Nanobody variants against quinol monooxygenase YgiN

The target was quinol monooxygenase YgiN from Alphaproteobacteria: MLILMGHITLAPSDVAEFLADTRDFVANTRKLDGCLFYSIAMDDQASGRVLTVERWKDQDALTAHTQRPEMAEVMGKWMGTIKMDIQKYDASNERDLTN

The starting nanobody, numbered sequentially rather than by an antibody scheme, was: DVQLVESGGGLVQAGGSLRLSCAASGFTLSDYIVYWGRQAPGKGREWVSGIIFGGLVIAYASSVKGRFTISRDNAKNTLYLQMNNLKPEDTALYYCAREEMRNNLFYEYWGQGTQVTVSS

Here is the predicted structure of the unmutated complex.
């Protein structure tokens, strides 16, 4: 299982448009086979900081998501504006919080 | 020593083509987010095209999509930009760039650029 988490930072004035532009992208991503968790959310408006957290079944699921035409469209619009600080981790032994 | 050296710019008539090269040294291109940007006189820098997520995604700014093609030669550690159907609006200093996150600090490295001038 893969966990991705970190921040996307951009000019504070661009955050509302970024979240609006990615709303359908997020909704469609949550429907993908092998997407276990996917969120892009406001962290701090004043610094233009957006939180992202993702869980993927495996690398093949993440790779398929990354290769979607919708990803290329989002990146074509936003890559010159955003700065990404996101790391990927291998995770195992998932348990309920109390176990 | 990280270096990015652009070449292939010049003067070309509208409708013409140019191929830009970016020779990288001191790092491996495939390990980083790498892109072409441009800066027209009196304007800010504009992102043009990038190879993202280890080569899985190739993206273009809407202004160049369908006319420009980015590619990478890993053996030569070189990034390319094939520019077709050039317009006067494409006149700019073109540079390649590398992005890096280290110790929660963002770094961006770029070369000196190569001038592209498109005559009407």
């Amino acid at each position: 299982m893969l966990i991705l988490m970190g921040h996307i930072t951009l000019a504070p004035s661009d955050v509302a448009e970024f979240l609006a532009d990615t709303r359908d992208f997020v909704a469609n991503t949550r429907k993908l086979d092998g997407c276990l968790f996917y969120s892009i959310a406001m962290d701090d408006q004043a610094s233009g900081r957006v939180l992202t957290v993702e869980r993927w079944k495996d690398q093949d699921a993440l790779t398929a998501h990354t290769q979607r035409p919708e990803m290329a469209e989002v990146m074509g619009k936003w890559m010159g504006t955003i700065k990404m600080d996101i790391q990927k981790y291998d995770a195992s032994n998932e348990r309920d919080l109390t176990n | 020593d990280v270096q990015l050296v652009e070449s292939g710019g010049g003067l070309v008539q509208a409708g013409g083509s140019l191929r830009l090269s970016c020779a990288a040294s001191g790092f491996t291109l495939s390990d980083y987010i790498v892109y072409w940007g441009r800066q027209a006189p009196g304007k800010g820098r504009e992102w043009v095209s990038g190879i993202i997520f280890g080569g899985l995604v190739i993206a273009y700014a809407s202004s160049v999509k369908g006319r420009f093609t980015i590619s990478r030669d890993n053996a030569k550690n070189t990034l390319y930009l094939q520019m077709n159907n050039l317009k006067p609006e494409d006149t700019a200093l073109y540079y390649c760039a590398r992005e890096e996150m280290r110790n929660n600090l963002f770094y961006e490295y770029w070369g000196q650029g190569t001038q592209v001038t498109v005559s009407s």

All structures were generated by a model, and all effects on binding were predicted from them rather than measured.

Round 1 tested A59H in the nanobody's CDR2, where Ala59 lay against Met75 on a target helix. The variant ranked far worse, so the starting sequence remained the working design. No reliable binding pose emerged, suggesting that the space beside the helix could hold a methyl group but not an imidazole ring.

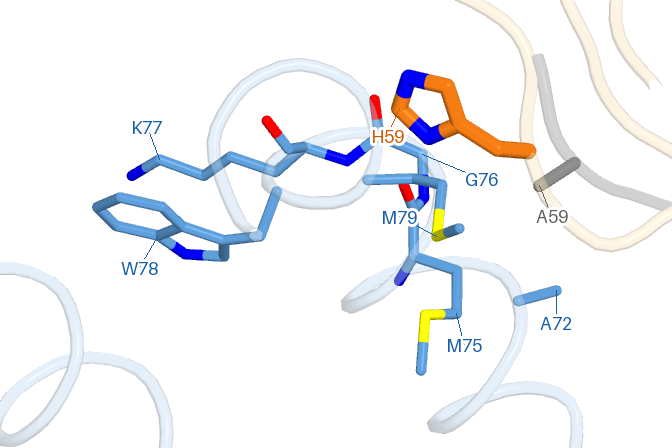
A59H overlaid on the earlier pose near target Met75, with the old side chain gray, the new one orange and target residues blue. These views use one predicted model apiece and draw its polar contacts as dashes; some don't hold up in repeat predictions, and the text doesn't count them.

In round 2, E99G removed the CDR3 glutamate that formed a salt bridge with Lys83 on a target strand. Predicted affinity fell sharply, and Glu99 was retained. The complex could not be modelled with confidence, perhaps because glycine both lost the charge pair and loosened the loop.

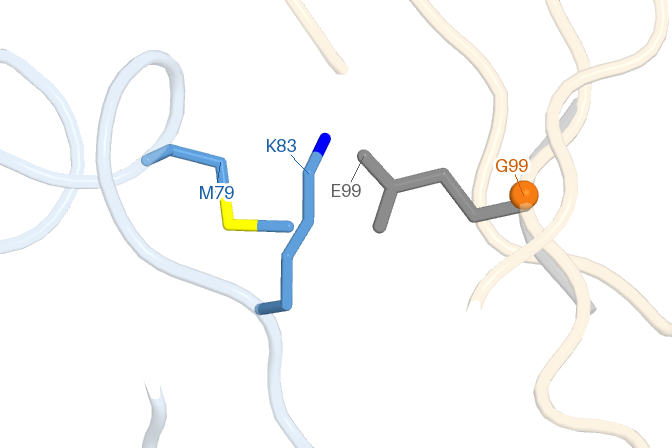
E99G overlaid on the earlier pose near target Met79 and Lys83.

Round 3 introduced L56I at a CDR2 leucine that contacted the target's helical Thr63, Thr66 and Gln67. The mutation was computed to be unfavorable and was dropped. The pose became uncertain. Since the two isomers are similarly hydrophobic, branching nearer the backbone probably spoiled the fit.

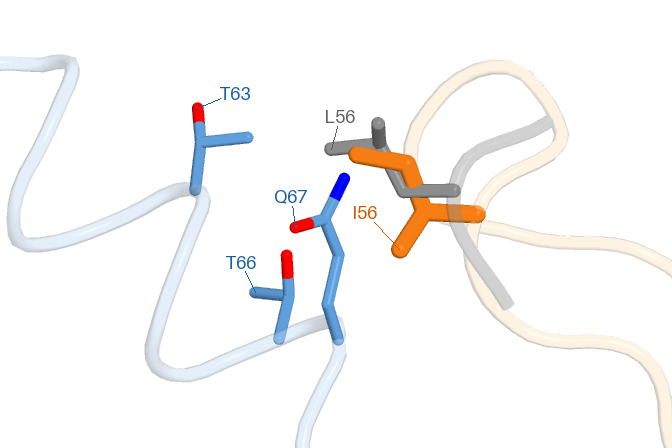
L56I beside target Thr63, Thr66 and Gln67.

Phe106 in CDR3, which rested against target Lys83, was replaced in round 4 by F106E. Predicted affinity hardly moved, and phenylalanine stayed. Despite the nearby lysine, the glutamate made no persistent target contact, so the original ring apparently contributed little.

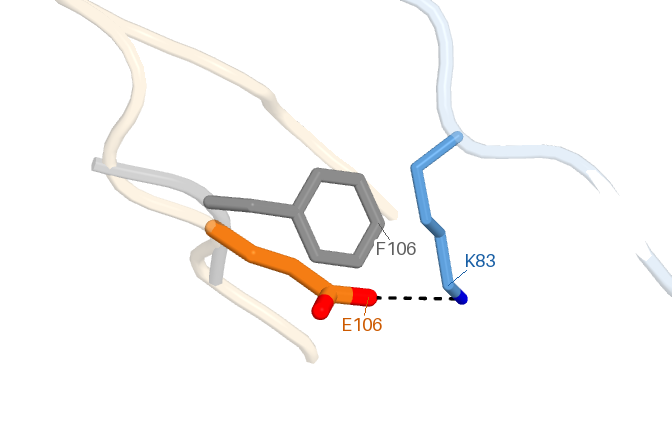
F106E beside target Lys83.

Round 5 applied V57N to CDR2, where valine packed against target Thr66, Met71 and Ala72. The modelled interface deteriorated severely, and the mutation was discarded. The nanobody had no dependable placement, possibly because a polar amide would have to shed water to enter this largely nonpolar patch.

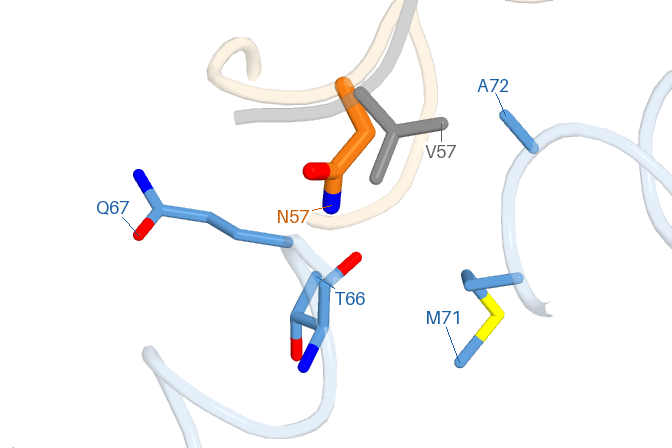
V57N overlaid on the earlier pose near target Thr66, Met71 and Ala72.

In round 6, I33V shortened the CDR1 residue lying against target Met79. The change was predicted to be harmless but was not adopted. Valine only grazed the methionine, which suggested that close packing here was dispensable.

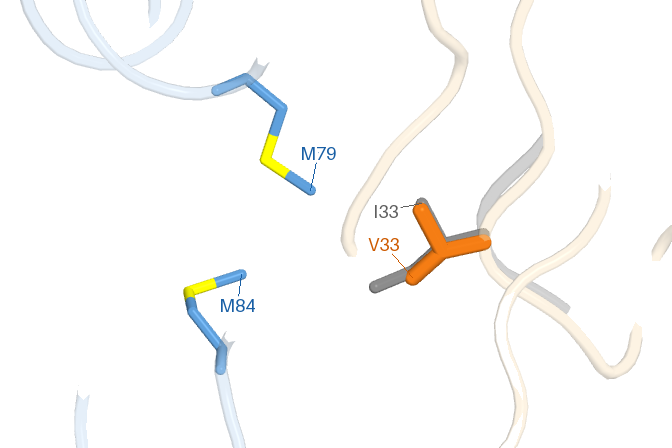
I33V near target Met79 and Met84.

Round 7 tested M101Y in CDR3, where methionine leaned on the target's strand residue Asp85. The variant ranked about level with the working design, which kept Met101. Tyrosine packed against the same aspartate, so either large side chain seemed able to cover this surface.

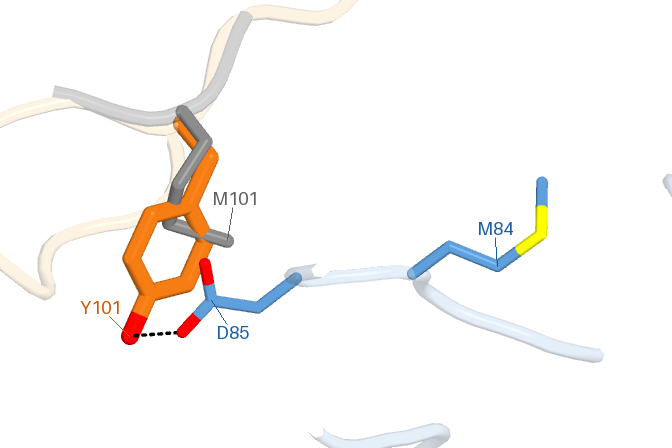
M101Y beside target Met84 and Asp85.

Ile58 of CDR2 only brushed target Ala72, and round 8 changed it with I58R. The computed effect was neutral, and the mutation was set aside. Arginine found no lasting partner, while nanobody Ile52 gained contact with target Met84 and nanobody Ile33 lost its packing against target Met79. Position 58 was probably exposed enough to tolerate a charge.

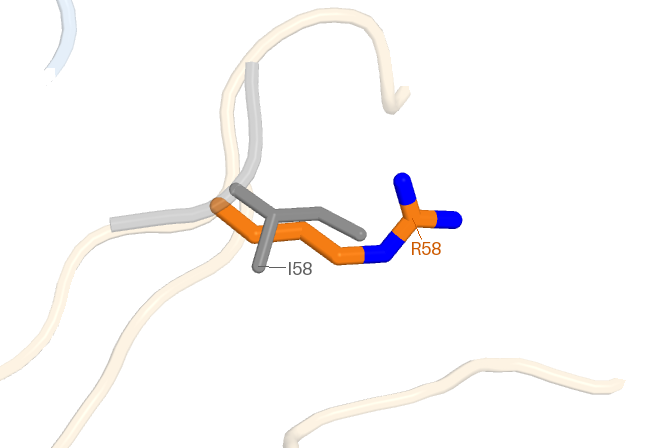
I58R, with no target residue close enough to show.

Round 9 returned to the salt bridge between nanobody Glu99 and target Lys83 with E99Y. This was predicted to be harmful and was not kept. No well-defined pose was obtained. As with glycine, loss of the negative charge was a plausible cause in this background.

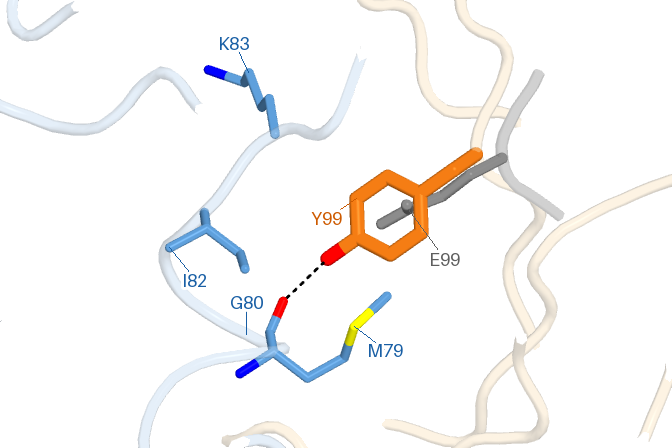
E99Y near target Met79, Gly80, Ile82 and Lys83.

In round 10, I58F placed an aromatic ring at the CDR2 position that skimmed target Ala72. Predicted affinity rose, and the mutation entered the working design. Phenylalanine also met Ala72 only marginally, so the contacts did not explain the gain.

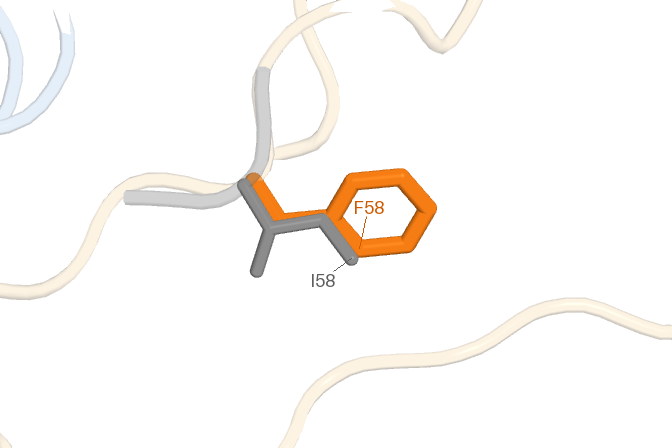
I58F, with no target residue close enough to show.

Round 11 made I33D, putting an acid in place of the CDR1 isoleucine next to target Met79. The variant ranked better, and Asp33 was carried forward alongside Phe58. Aspartate scarcely reached the methionine. This agreed with the valine result that packing there was unnecessary, but left the benefit unexplained.

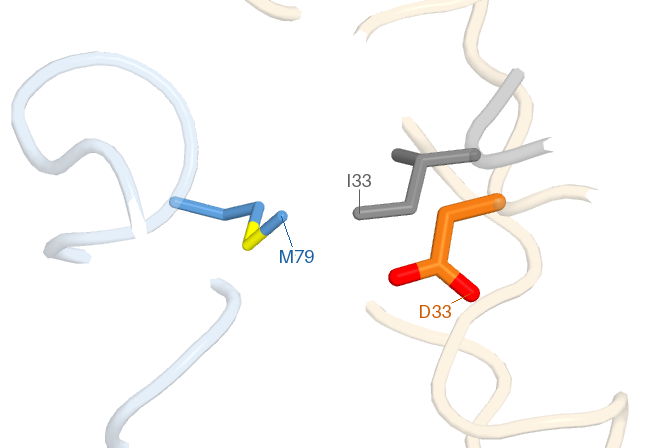
I33D near target Met79.

Nanobody Ile52 in CDR2 sat against target Met75 and Met79, and round 12 tested I52T. The mutation was computed to be strongly unfavorable and was rejected. No convincing pose remained. The smaller, more polar threonine likely covered the methionines poorly.

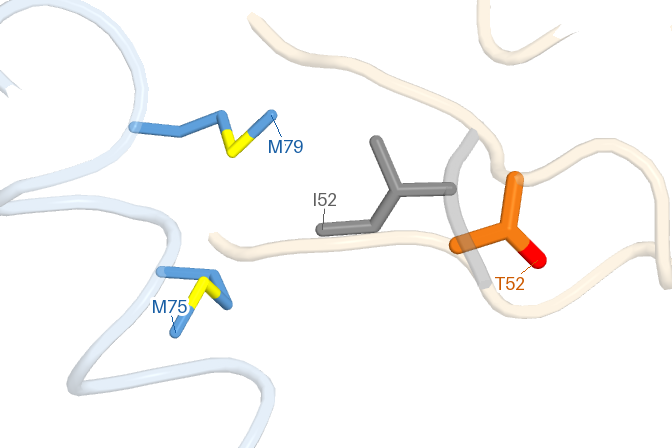
I52T overlaid on the earlier pose near target Met75 and Met79.

In round 13, F58L exchanged the CDR2 ring at the edge of target Ala72 for an aliphatic chain. The ranking was essentially unchanged, and Phe58 remained. Leucine made the same glancing contact, implying that aromaticity was not required at this position.

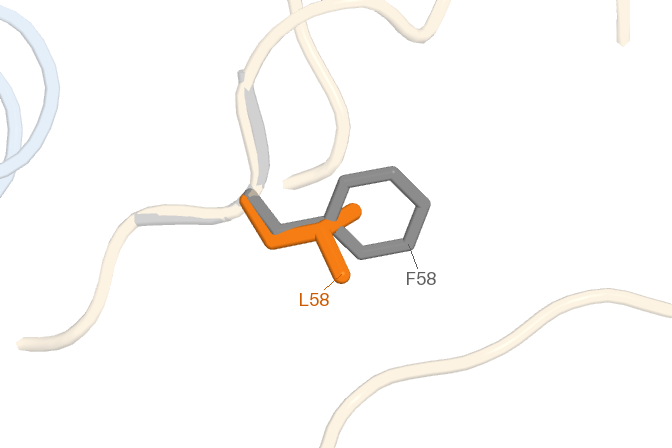
F58L, with no target residue close enough to show.

Round 14 used L56F to enlarge the CDR2 side chain resting on target Thr63, Thr66 and Gln67. Predicted affinity fell steeply, so leucine was kept. Phenylalanine still reached Thr63 and Gln67 but lost Thr66. Together with the isoleucine result, this pointed to a helical surface that selected for shape as well as hydrophobicity.

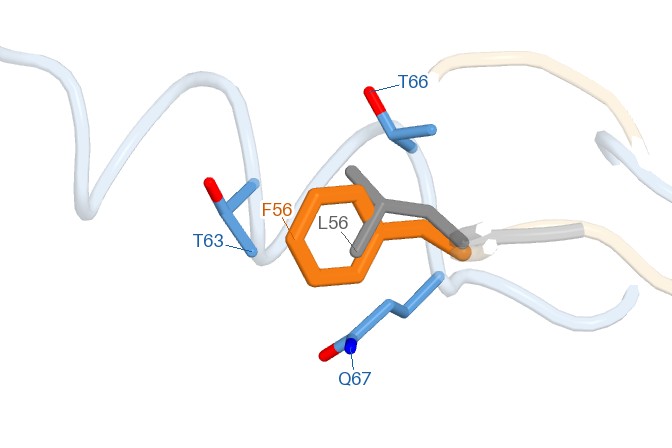
L56F beside target Thr63, Thr66 and Gln67.

With I52K, round 15 put a positive charge at the CDR2 position contacting target Met75 and Met79. The variant ranked far worse and was abandoned. It could not be placed reliably on the target, presumably because burying a charge against methionines is costly. Both lysine and threonine thus argued for a nonpolar residue here.

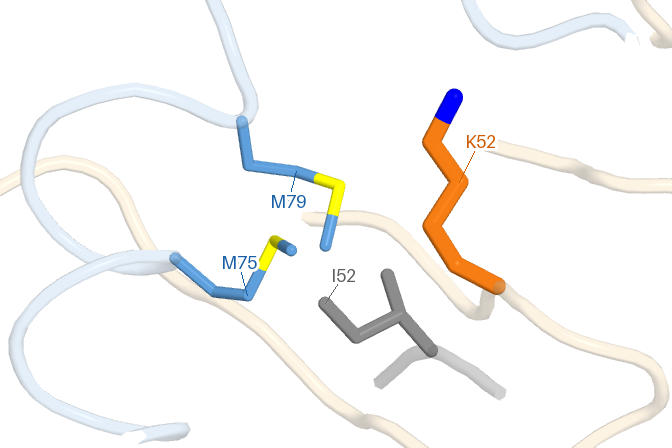
I52K beside target Met75 and Met79.

Round 16 tested V57L in CDR2, where the working design's valine touched target Thr66 and Ala72. The modelled interface neither improved nor deteriorated appreciably, and valine stayed. Leucine packed against target Met71, Ala72 and Met75, and nanobody Leu56 gained a backbone hydrogen bond to target Gln67. Unlike asparagine, leucine probably preserved the hydrophobic character that this patch required.

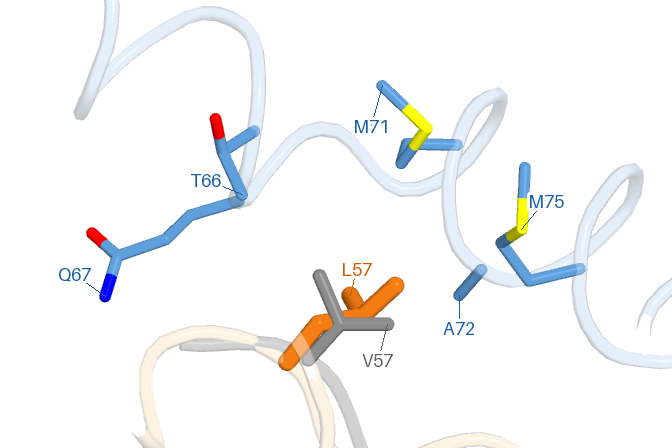
V57L among target Thr66, Gln67, Met71, Ala72 and Met75.

In round 17, N104H altered a CDR3 asparagine that made only slight contact with target Asp85. The modelled interface improved, and His104 joined the working design. Histidine both hydrogen-bonded to Asp85 and packed against it, while the salt bridge from nanobody Glu99 to target Lys83 disappeared. The ring's combination of a flat surface and a hydrogen-bond donor apparently outweighed that loss.

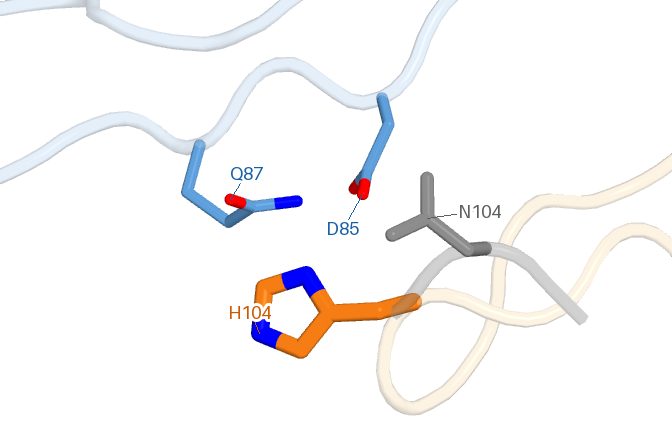
N104H near target Asp85 and Gln87, with the earlier nanobody overlaid on the new pose.

Round 18 introduced H104G, removing the CDR3 side chain that bonded to and lay against target Asp85. Predicted affinity fell, and histidine was retained. Glycine hardly contacted the aspartate, and nanobody Ala59 lost its packing against target Ala72. The result was consistent with a direct contribution from the imidazole, although extra loop flexibility may also have mattered.

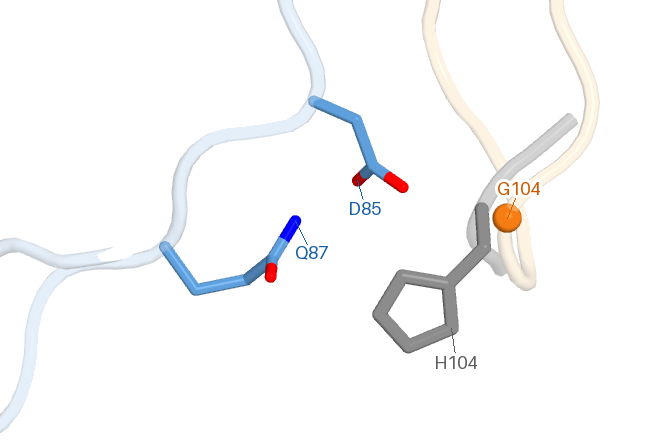
H104G near target Asp85 and Gln87.

In round 19, H104Y substituted a larger ring for the same histidine at target Asp85. The mutation was computed to be unfavorable and was not carried forward. Tyrosine packed against and hydrogen-bonded to target His7, and held Asp85 through a backbone hydrogen bond. Nanobody Glu99 regained its salt bridge with target Lys83, but nanobody Ala59 lost contact with target Ala72. The new interactions apparently did not make up for histidine's fit against Asp85.

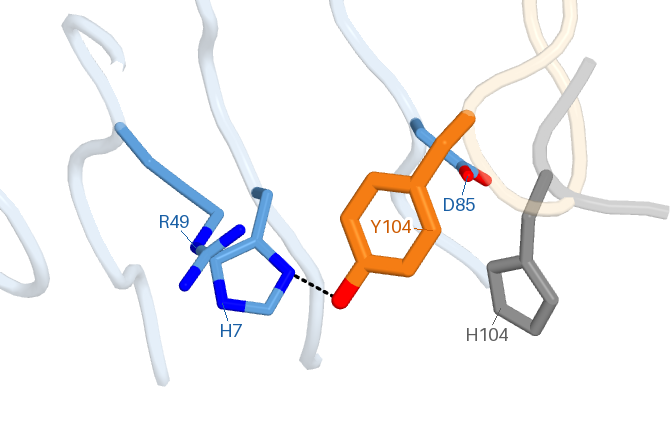
H104Y near target His7, Arg49 and Asp85, with the earlier nanobody overlaid on the new pose.

The best design overall combined I33D, I58F and N104H, ranked far better than the start and had a confidently predicted interface. Its sequence was: DVQLVESGGGLVQAGGSLRLSCAASGFTLSDYDVYWGRQAPGKGREWVSGIIFGGLVFAYASSVKGRFTISRDNAKNTLYLQMNNLKPEDTALYYCAREEMRNHLFYEYWGQGTQVTVSS

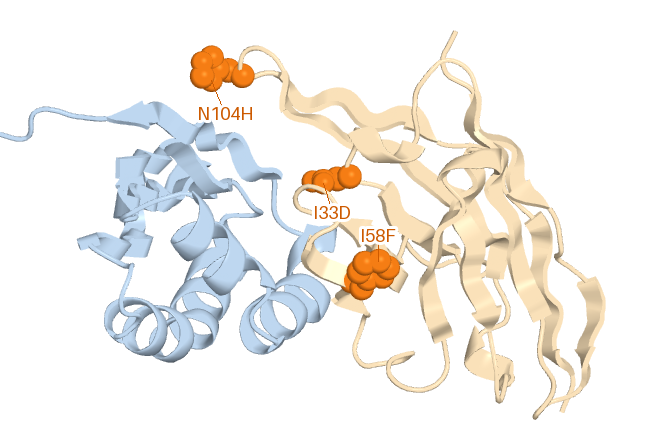
The final complex, with the target pale blue, the nanobody pale orange and the side chains from I33D, I58F and N104H as orange spheres.

Overall, the predictions favored a binder that laid closely fitting nonpolar side chains on the target's methionine-rich helical surface. In CDR2, this meant Ile52 against target Met75 and Met79, Leu56 against target Thr63, Thr66 and Gln67, valine or leucine at position 57 near target Ala72, and a small Ala59 beside target Met75. The nanobody's Phe53 and framework Trp47 also covered this surface, although neither was varied. At the target's strand, the predictions favored histidine at nanobody position 104, hydrogen-bonded to and packed against target Asp85.

Elsewhere on the nanobody, aspartate at 33 and phenylalanine or leucine at 58 were preferred for reasons the contacts did not reveal, and positions 101 and 106 each tolerated the substitution tried. The predictions argued against polar or charged residues at 52, a polar residue at 57, altered branching or an aromatic ring at 56, bulk at 59, and glycine or tyrosine at 104. They also favored keeping nanobody Glu99, although it was tested only before its salt bridge was lost.